# Nanobody substitutions at the W11 face of SdhE

The target was SdhE, a small FAD assembly factor from Pseudomonadota, and the binder was a 113-residue nanobody. All structures and outcomes here were computed, and none was confirmed by experiment.

Target sequence: MDERAVERLKWRSRRGLLELDIVFERYWKLNGGEMAAAEAKVLEALLLLPDNDLLDLVMGRARAKDAASAALVEKLKAV

Starting nanobody: QVQLQESGGGLVQAGGSLRLSCAASGNIFIISGMGWYRQAPGKEREFVAAIDYGGRLYYADSVKGRFTISRDNAKNTVYLQMNSLKPEDTAVYYCASPREEYWGQGTQVTVSS

Structure prediction before any mutation:
């Protein structure tokens, strides 16, 4: 995994919404440095969502649209 | 109407320095963060550096130790200090708002050997 791509994702995950920022901080602690390209692609897609939509997914108030997104959302919920 | 404007590009010898500026206006506030990207001819745009709302800094490995991002909230401006420039740093440099929603027009940086 290209570290430049990971750094960009880290920056894009800083939403300024406390609950989301805490979740992503924990996520990066657990998954930092090296991450699978497939997971990075799914995360990049999730980060395209508006802040409130992403928050709803992570808080369990909404369902992900496909299996890959659902798997990553479950990982984010467990951090 | 342009709300992000890069400046400070130019021609410089390898080993030299440039400072780029990204001035934001309208409803764009650099306190929310800003990222720098670059695009060389025939290549895809790539991430260079960013500063987030909390002041945390992010750098691509290729520029760590050579480039420094900073901001001046009073001037609503983000800076990219580029030291020890190399020919491979030649590109058009863009600033972009968080989530890459708004982009500047770009400023050319050319590093000659």
């Amino acid at each position: 995994m290209d570290e430049r791509a990971v750094e960009r994702l880290k920056w894009r995950s800083r939403r300024g919404l406390l609950e989301l920022d805490i979740v992503f901080e924990r996520y990066w602690k657990l998954n930092g440095g090296e991450m699978a390209a497939a997971e990075a692609k799914v995360l990049e897609a999730l980060l395209l969502l508006p802040d409130n939509d992403l928050l709803d997914l992570v808080m369990g108030r909404a369902r992900a649209k496909d299996a890959a997104s659902a798997a990553l959302v479950e990982k984010l919920k467990a951090v | 109407q342009v709300q992000l404007q890069e400046s400070g590009g130019g021609l410089v010898q390898a080993g030299g320095s440039l400072r780029l500026s990204c001035a934001a206006s309208g409803n764009i506030f650099i306190i929310s963060g800003m990222g720098w990207y670059r695009q060389a001819p025939g290549k895809e745009r790539e991430f260079v550096a960013a500063i987030d709302y909390g002041g945390r800094l992010y750098y691509a490995d290729s520029v760590k130790g050579r480039f420094t991002i900073s901001r001046d909230n009073a001037k609503n401006t983000v800076y990219l200090q580029m030291n020890s420039l190399k020919p491979e740093d030649t590109a058009v440099y863009y600033c972009a708002s968080p989530r890459e929603e708004y982009w500047g027009q770009g400023t050319q940086v050319t590093v000659s050997s």

Residues are numbered sequentially along each chain, not by an antibody scheme.

The site ran along a largely basic target helix from E3 to R12, through the R14–G16 loop to D21, and across to the L47–D51 patch. At the start, the binder's Y37, F47, A50 and Y58 surrounded target W11. Binder E46, D52 and E100 formed salt bridges with target R4, R14 and R8, respectively. Each mutant was compared with the baseline, the best design up to that point.

## 1. S32->N and P98->N

Here S32->N and P98->N raised predicted binding, and both entered the baseline. In CDR3, P98 had only grazed target W11, whereas N98 hydrogen-bonded to its backbone and lay against W11 and R12. Binder R99 also gained hydrogen bonds to the backbone of target L48 and L49. Position 32 in CDR1 made no lasting contact either way, so N98 seemed the likelier cause, though it was not introduced alone.

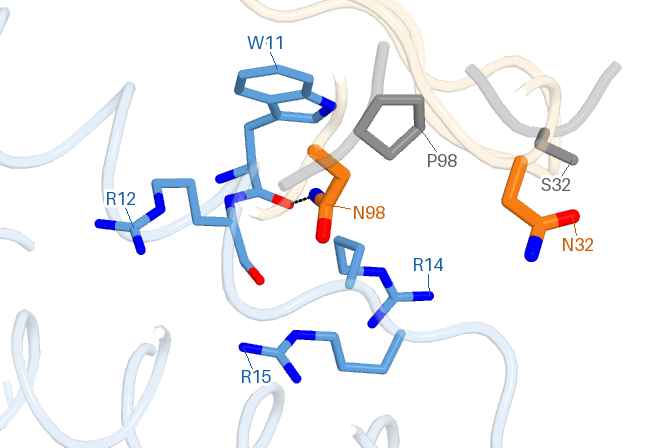
P98->N and S32->N near target W11, R12, R14 and R15, with old side chains gray, new ones orange and target residues blue. The close-ups each come from a single predicted structure, whose polar contacts are dashed; only those that persist from model to model count as bonds in the text.

## 2. N98->T

N98->T was likely detrimental to binding relative to the baseline, so N98 stayed. Threonine lost the hydrogen bond to the target W11 backbone and the packing against R12. Binder R99 also left the L48 and L49 backbone for its original salt bridge with target D51. Asparagine's longer, unbranched reach probably helped seat this part of CDR3.

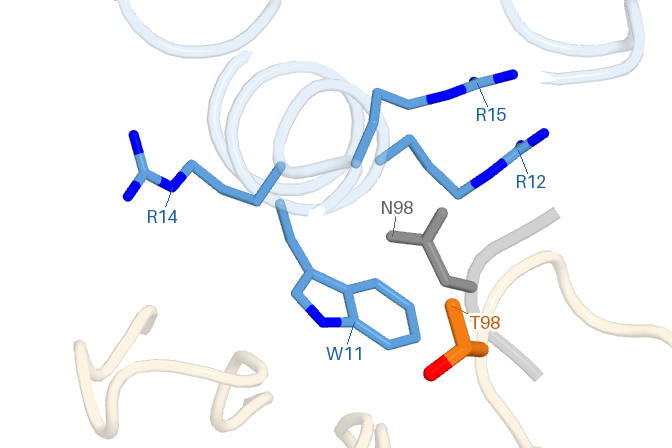
N98->T near target W11, R12, R14 and R15.

## 3. Y53->S and R99->N

The Y53->S, R99->N mutant was dropped, with weaker predicted binding. In CDR2, Y53 had hydrogen-bonded to target R14 and D21 and rested on G16, but serine held none of these contacts. N99 gave up R99's contacts with target R15, L48 and L49 and merely brushed R12. Both replacements were probably too short, and their costs could not be separated.

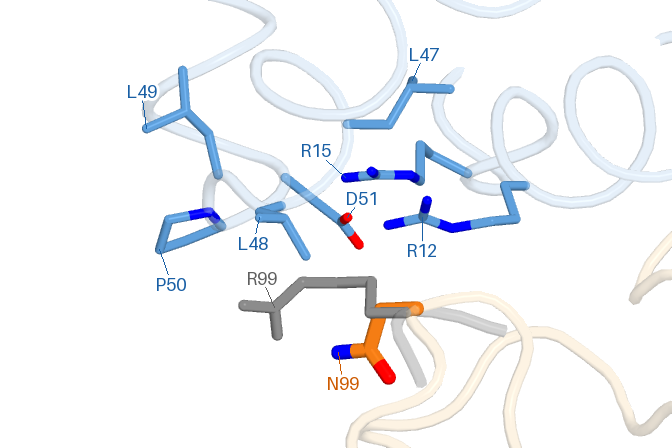
R99->N near target R12, R15 and L47–D51.

## 4. Y58->P and N98->D

Versus the baseline, Y58->P with N98->D was predicted to bind far worse, and no reliable binding arrangement emerged. Proline removed the CDR2 ring that had covered target K10 and W11, and may have distorted the strand. Aspartate lacks the amide NH2 with which N98 could donate a hydrogen bond to the target backbone. Either might have been responsible.

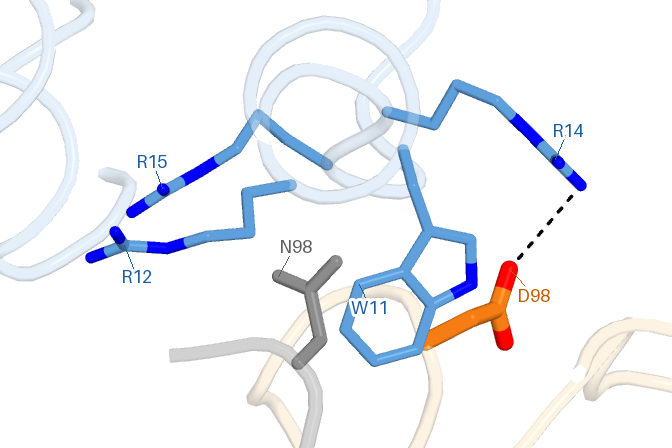
N98->D near target W11, R12, R14 and R15.

## 5. G33->N and G54->S

Here G33->N and G54->S improved predicted binding, and both were carried forward. G33 in CDR1 had only skimmed target W11, while N33 hydrogen-bonded to W11 and the R14 backbone. S54 in CDR2 added a faint touch on R14, and binder N98 gained hydrogen bonds to target R12 and R15. The new amide plausibly satisfied polar groups that glycine could not reach, though its share was not isolated.

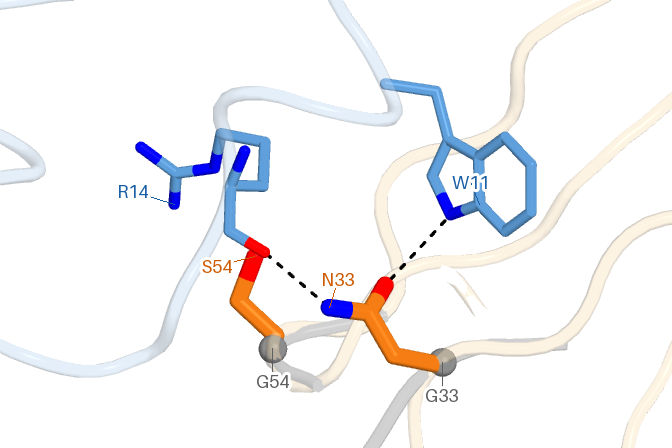
G33->N and G54->S near target W11 and R14.

## 6. Y53->D and Y58->F

Y53->D with Y58->F was likely very detrimental relative to the baseline, and the complex could not be modelled with confidence. Aspartate replaced the ring spanning target R14–G16 and would have put negative charge near target D21. F58 kept an aromatic ring for K10 and W11 but lacked the hydroxyl. The first change looked harsher, but the pairing left the cause open.

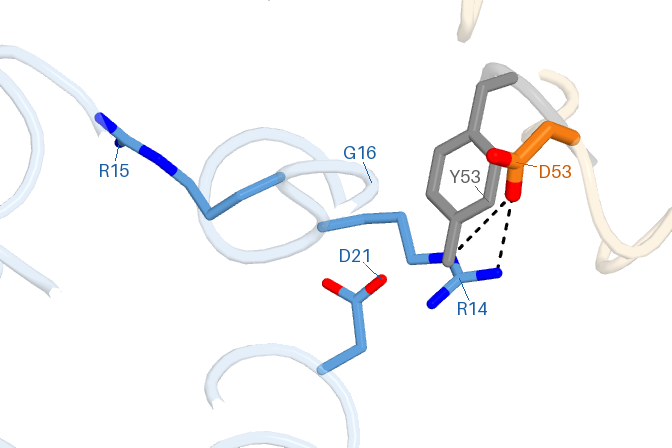
Y53->D near target R14, R15, G16 and D21.

## 7. Y53->P and N98->W

The Y53->P, N98->W mutant was discarded, with much weaker predicted binding and no dependable placement on the target. Proline could not supply Y53's hydrogen bonds to target R14 and D21. Tryptophan was probably too bulky for the spot where N98 had bonded to target W11, R12 and R15.

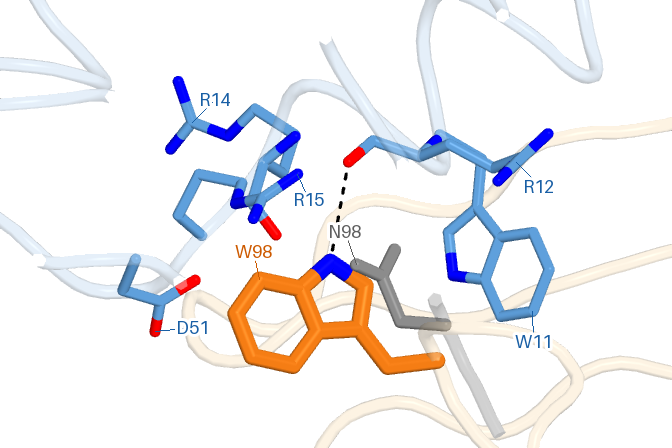
N98->W near target W11, R12, R14, R15 and D51.

## 8. N33->L and Y58->H

Versus the baseline, N33->L with Y58->H was expected to bind far worse, and its position on the target was uncertain. Leucine is close to asparagine in size, but its side chain could not hydrogen-bond to target W11 or the R14 backbone. Histidine offered K10 and W11 a smaller, more polar ring than tyrosine had.

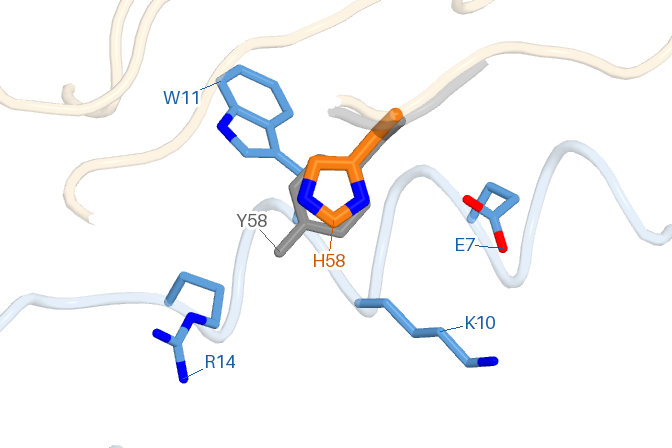
Y58->H near target E7, K10, W11 and R14, with the mutant laid onto the earlier design's pose.

## 9. I51->Y and Y58->L

Here I51->Y and Y58->L sharply lowered predicted binding, leaving no trustworthy model of the complex. I51 had made only marginal contact with target W11, so a larger residue may have disturbed CDR2 itself. Leucine removed Y58's flat face from target K10 and W11. As in the earlier Y58 mutants, a second substitution obscured that position's own effect.

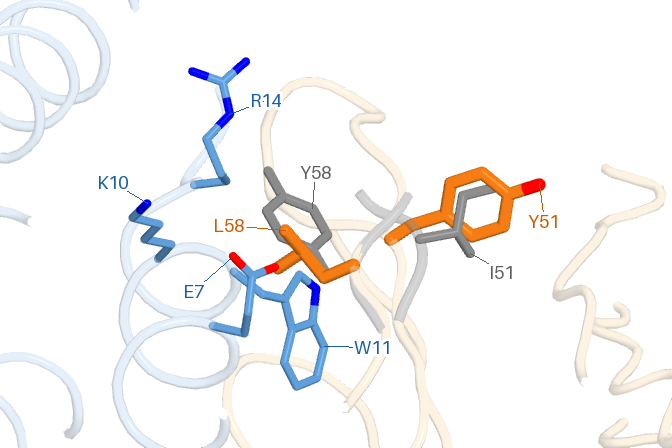
Y58->L and I51->Y near target E7, K10, W11 and R14, with the mutant overlaid on the earlier design's pose.

## 10. A50->S and S97->W

A50->S with S97->W was likely highly detrimental relative to the baseline, and no convincing complex formed in the prediction. A50 in CDR2 had sat against target W11, and S97 in CDR3 had lightly touched it. Serine made a nonpolar contact more polar, while tryptophan may have crowded the space around W11.

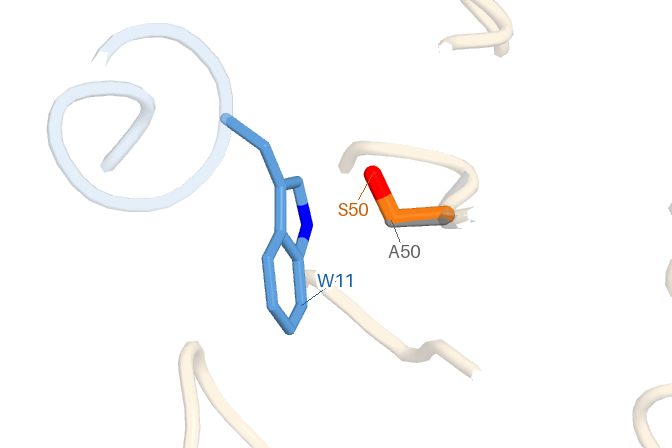
A50->S beside target W11, with the mutant laid onto the earlier design's pose.

## 11. R99->K and E100->I

The R99->K, E100->I mutant was dropped, with far weaker predicted binding. K99 stayed against target R15 and formed a salt bridge with D51, but lost arginine's backbone hydrogen bonds to L48 and L49 and its packing on L49 and P50. I100 forfeited glutamate's salt bridges with target R8 and R12. Binder N98 also lost its bond to the target W11 backbone, suggesting that these CDR3 contacts depended on one another.

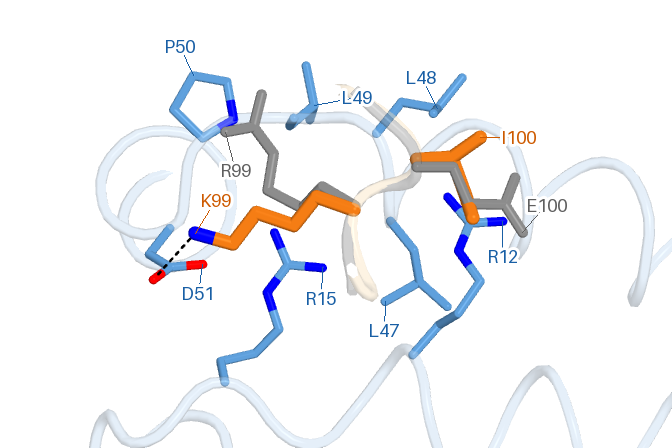
R99->K and E100->I near target R12, R15 and L47–D51.

## 12. A50->Y and N98->V

Versus the baseline, A50->Y with N98->V was predicted to bind much worse, with no credible docking arrangement. Tyrosine probably intruded on the space that alanine had left for target W11. Valine, branched like the earlier threonine and wholly nonpolar, could not reproduce N98's side-chain hydrogen bonds.

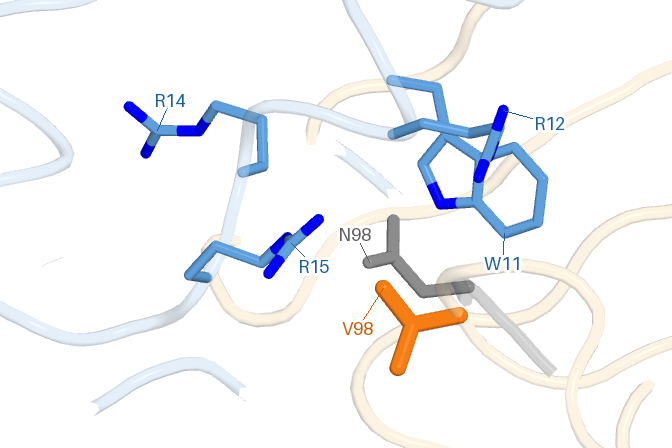
N98->V near target W11, R12, R14 and R15, with the mutant overlaid on the earlier design's pose.

## 13. R99->F

Here R99->F alone greatly lowered predicted binding, and R99 was retained. Phenylalanine still lay against target R15 but lost the contacts with L48, L49 and P50. Hydrogen bonds from binder Y37 to target R8 and from N98 to R15 also disappeared. Arginine's backbone hydrogen bonds and packing apparently outweighed any repulsion from the similarly charged R15.

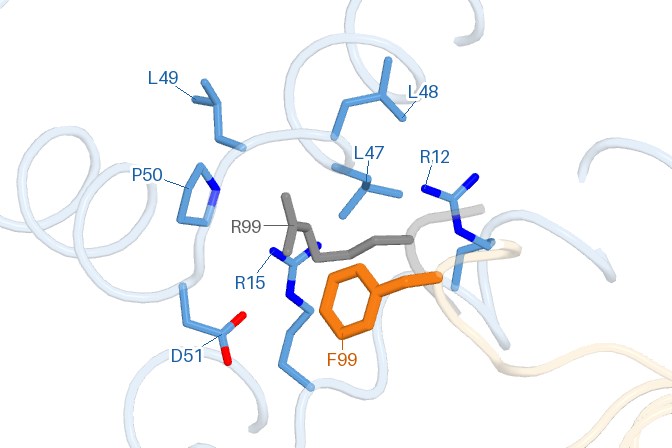
R99->F near target R12, R15 and L47–D51.

## 14. A96->D

A96->D was likely strongly detrimental to binding relative to the baseline. Both residues only grazed target W11, so direct contact did not explain the result. Binder N33 lost its hydrogen bonds to target W11 and R14, and N98 lost its bond to R15, although I51, N98 and R99 gained others. A charge at the base of CDR3 may have rearranged the neighbouring loops.

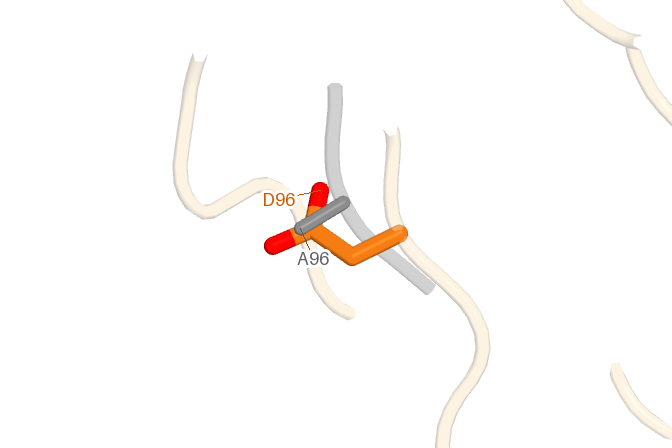
A96->D, with no target residue close enough to be drawn.

## 15. Y59->R

The Y59->R mutant was a keeper, predicted to bind better, and became the baseline. Y59 in CDR2 had only brushed target E7, whereas R59 hydrogen-bonded to it through its own backbone. Binder F47 and D61 gained backbone hydrogen bonds to target R4 and E3, while Y37 lost its bond to R8 and R38 came close to the similarly charged R4. No salt bridge to E7 appeared, so the gain probably came from a small shift against the helix.

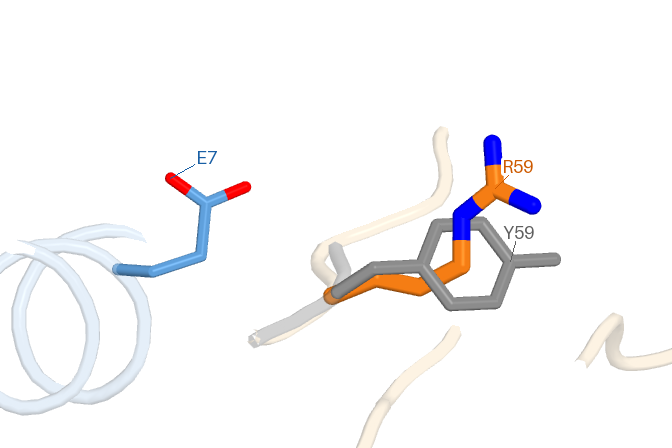
Y59->R beside target E7.

## 16. N98->G and R99->H

Versus the baseline, N98->G with R99->H was expected to bind far worse. Glycine lost the hydrogen bonds to target W11, R12 and R15. Histidine only skimmed R12, R15 and D51, leaving the L48 and L49 backbone unengaged. Binder F47 and S62 also lost hydrogen bonds to target R4, suggesting that the disturbance spread beyond CDR3.

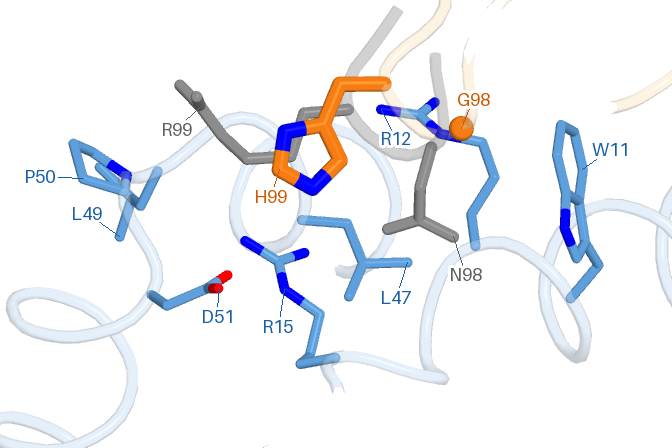
R99->H and N98->G near target W11, R12, R15, L47 and L49–D51.

## 17. A50->L and Y53->R

Here A50->L and Y53->R reduced predicted binding severely, and the binder could not be placed reliably. Leucine may have crowded target W11. Arginine might have paired with target D21, but it replaced Y53's ring with positive charge beside R14. Neither explanation was tested separately.

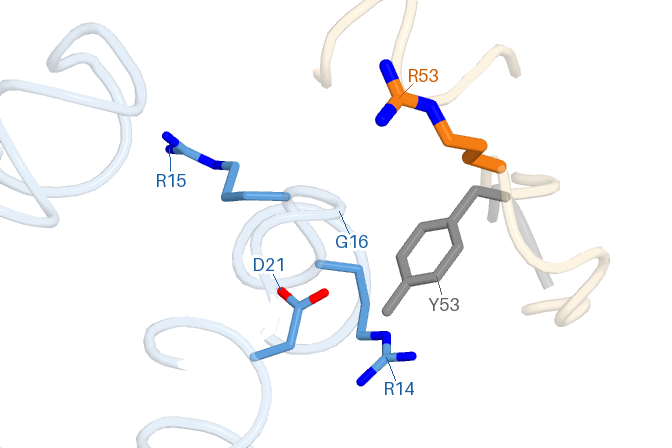
Y53->R near target R14, R15, G16 and D21, with the mutant laid onto the earlier design's pose.

## The final design and what SdhE wants

The best design was mutant 15, carrying S32->N, G33->N, G54->S, Y59->R and P98->N. It had a confidently modelled interface and was predicted to bind far better than the start.

Final nanobody: QVQLQESGGGLVQAGGSLRLSCAASGNIFIINNMGWYRQAPGKEREFVAAIDYSGRLYRADSVKGRFTISRDNAKNTVYLQMNSLKPEDTAVYYCASNREEYWGQGTQVTVSS

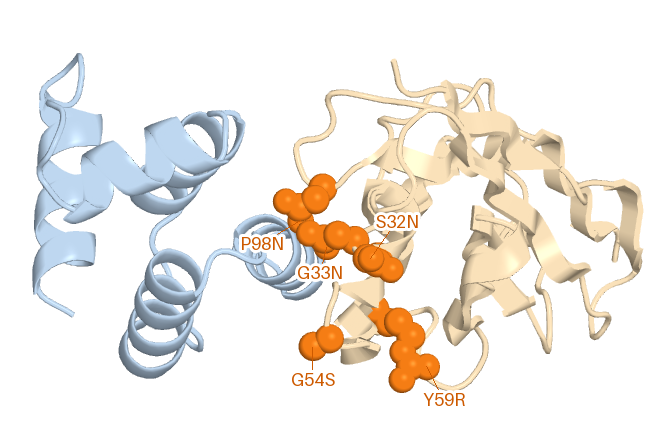
The whole final complex, with the target pale blue, the binder pale orange and side chains that differ from the start as orange spheres.

The predictions favored enclosing target W11 with the binder's aromatic Y37, F47 and Y58 and a small A50, with asparagines at 33 and 98 hydrogen-bonding to the W11–R15 stretch. They favored tyrosine at 53 to bridge target R14 and D21, and arginine at 99 to reach the L48 and L49 backbone. Acidic binder residues E46, D52 and E100 met the target's arginines, while R59 accompanied closer backbone contact with the helix.

The clearest substitutions to avoid, each tested alone, were threonine at 98, phenylalanine at 99 and aspartate at 96. Replacing A50, Y53, Y58, N33 or E100, or enlarging I51 or S97, was also disfavored, though only in double mutants. Overall, the predictions favored well-placed hydrogen bonds, many involving backbone atoms, over added bulk around target W11.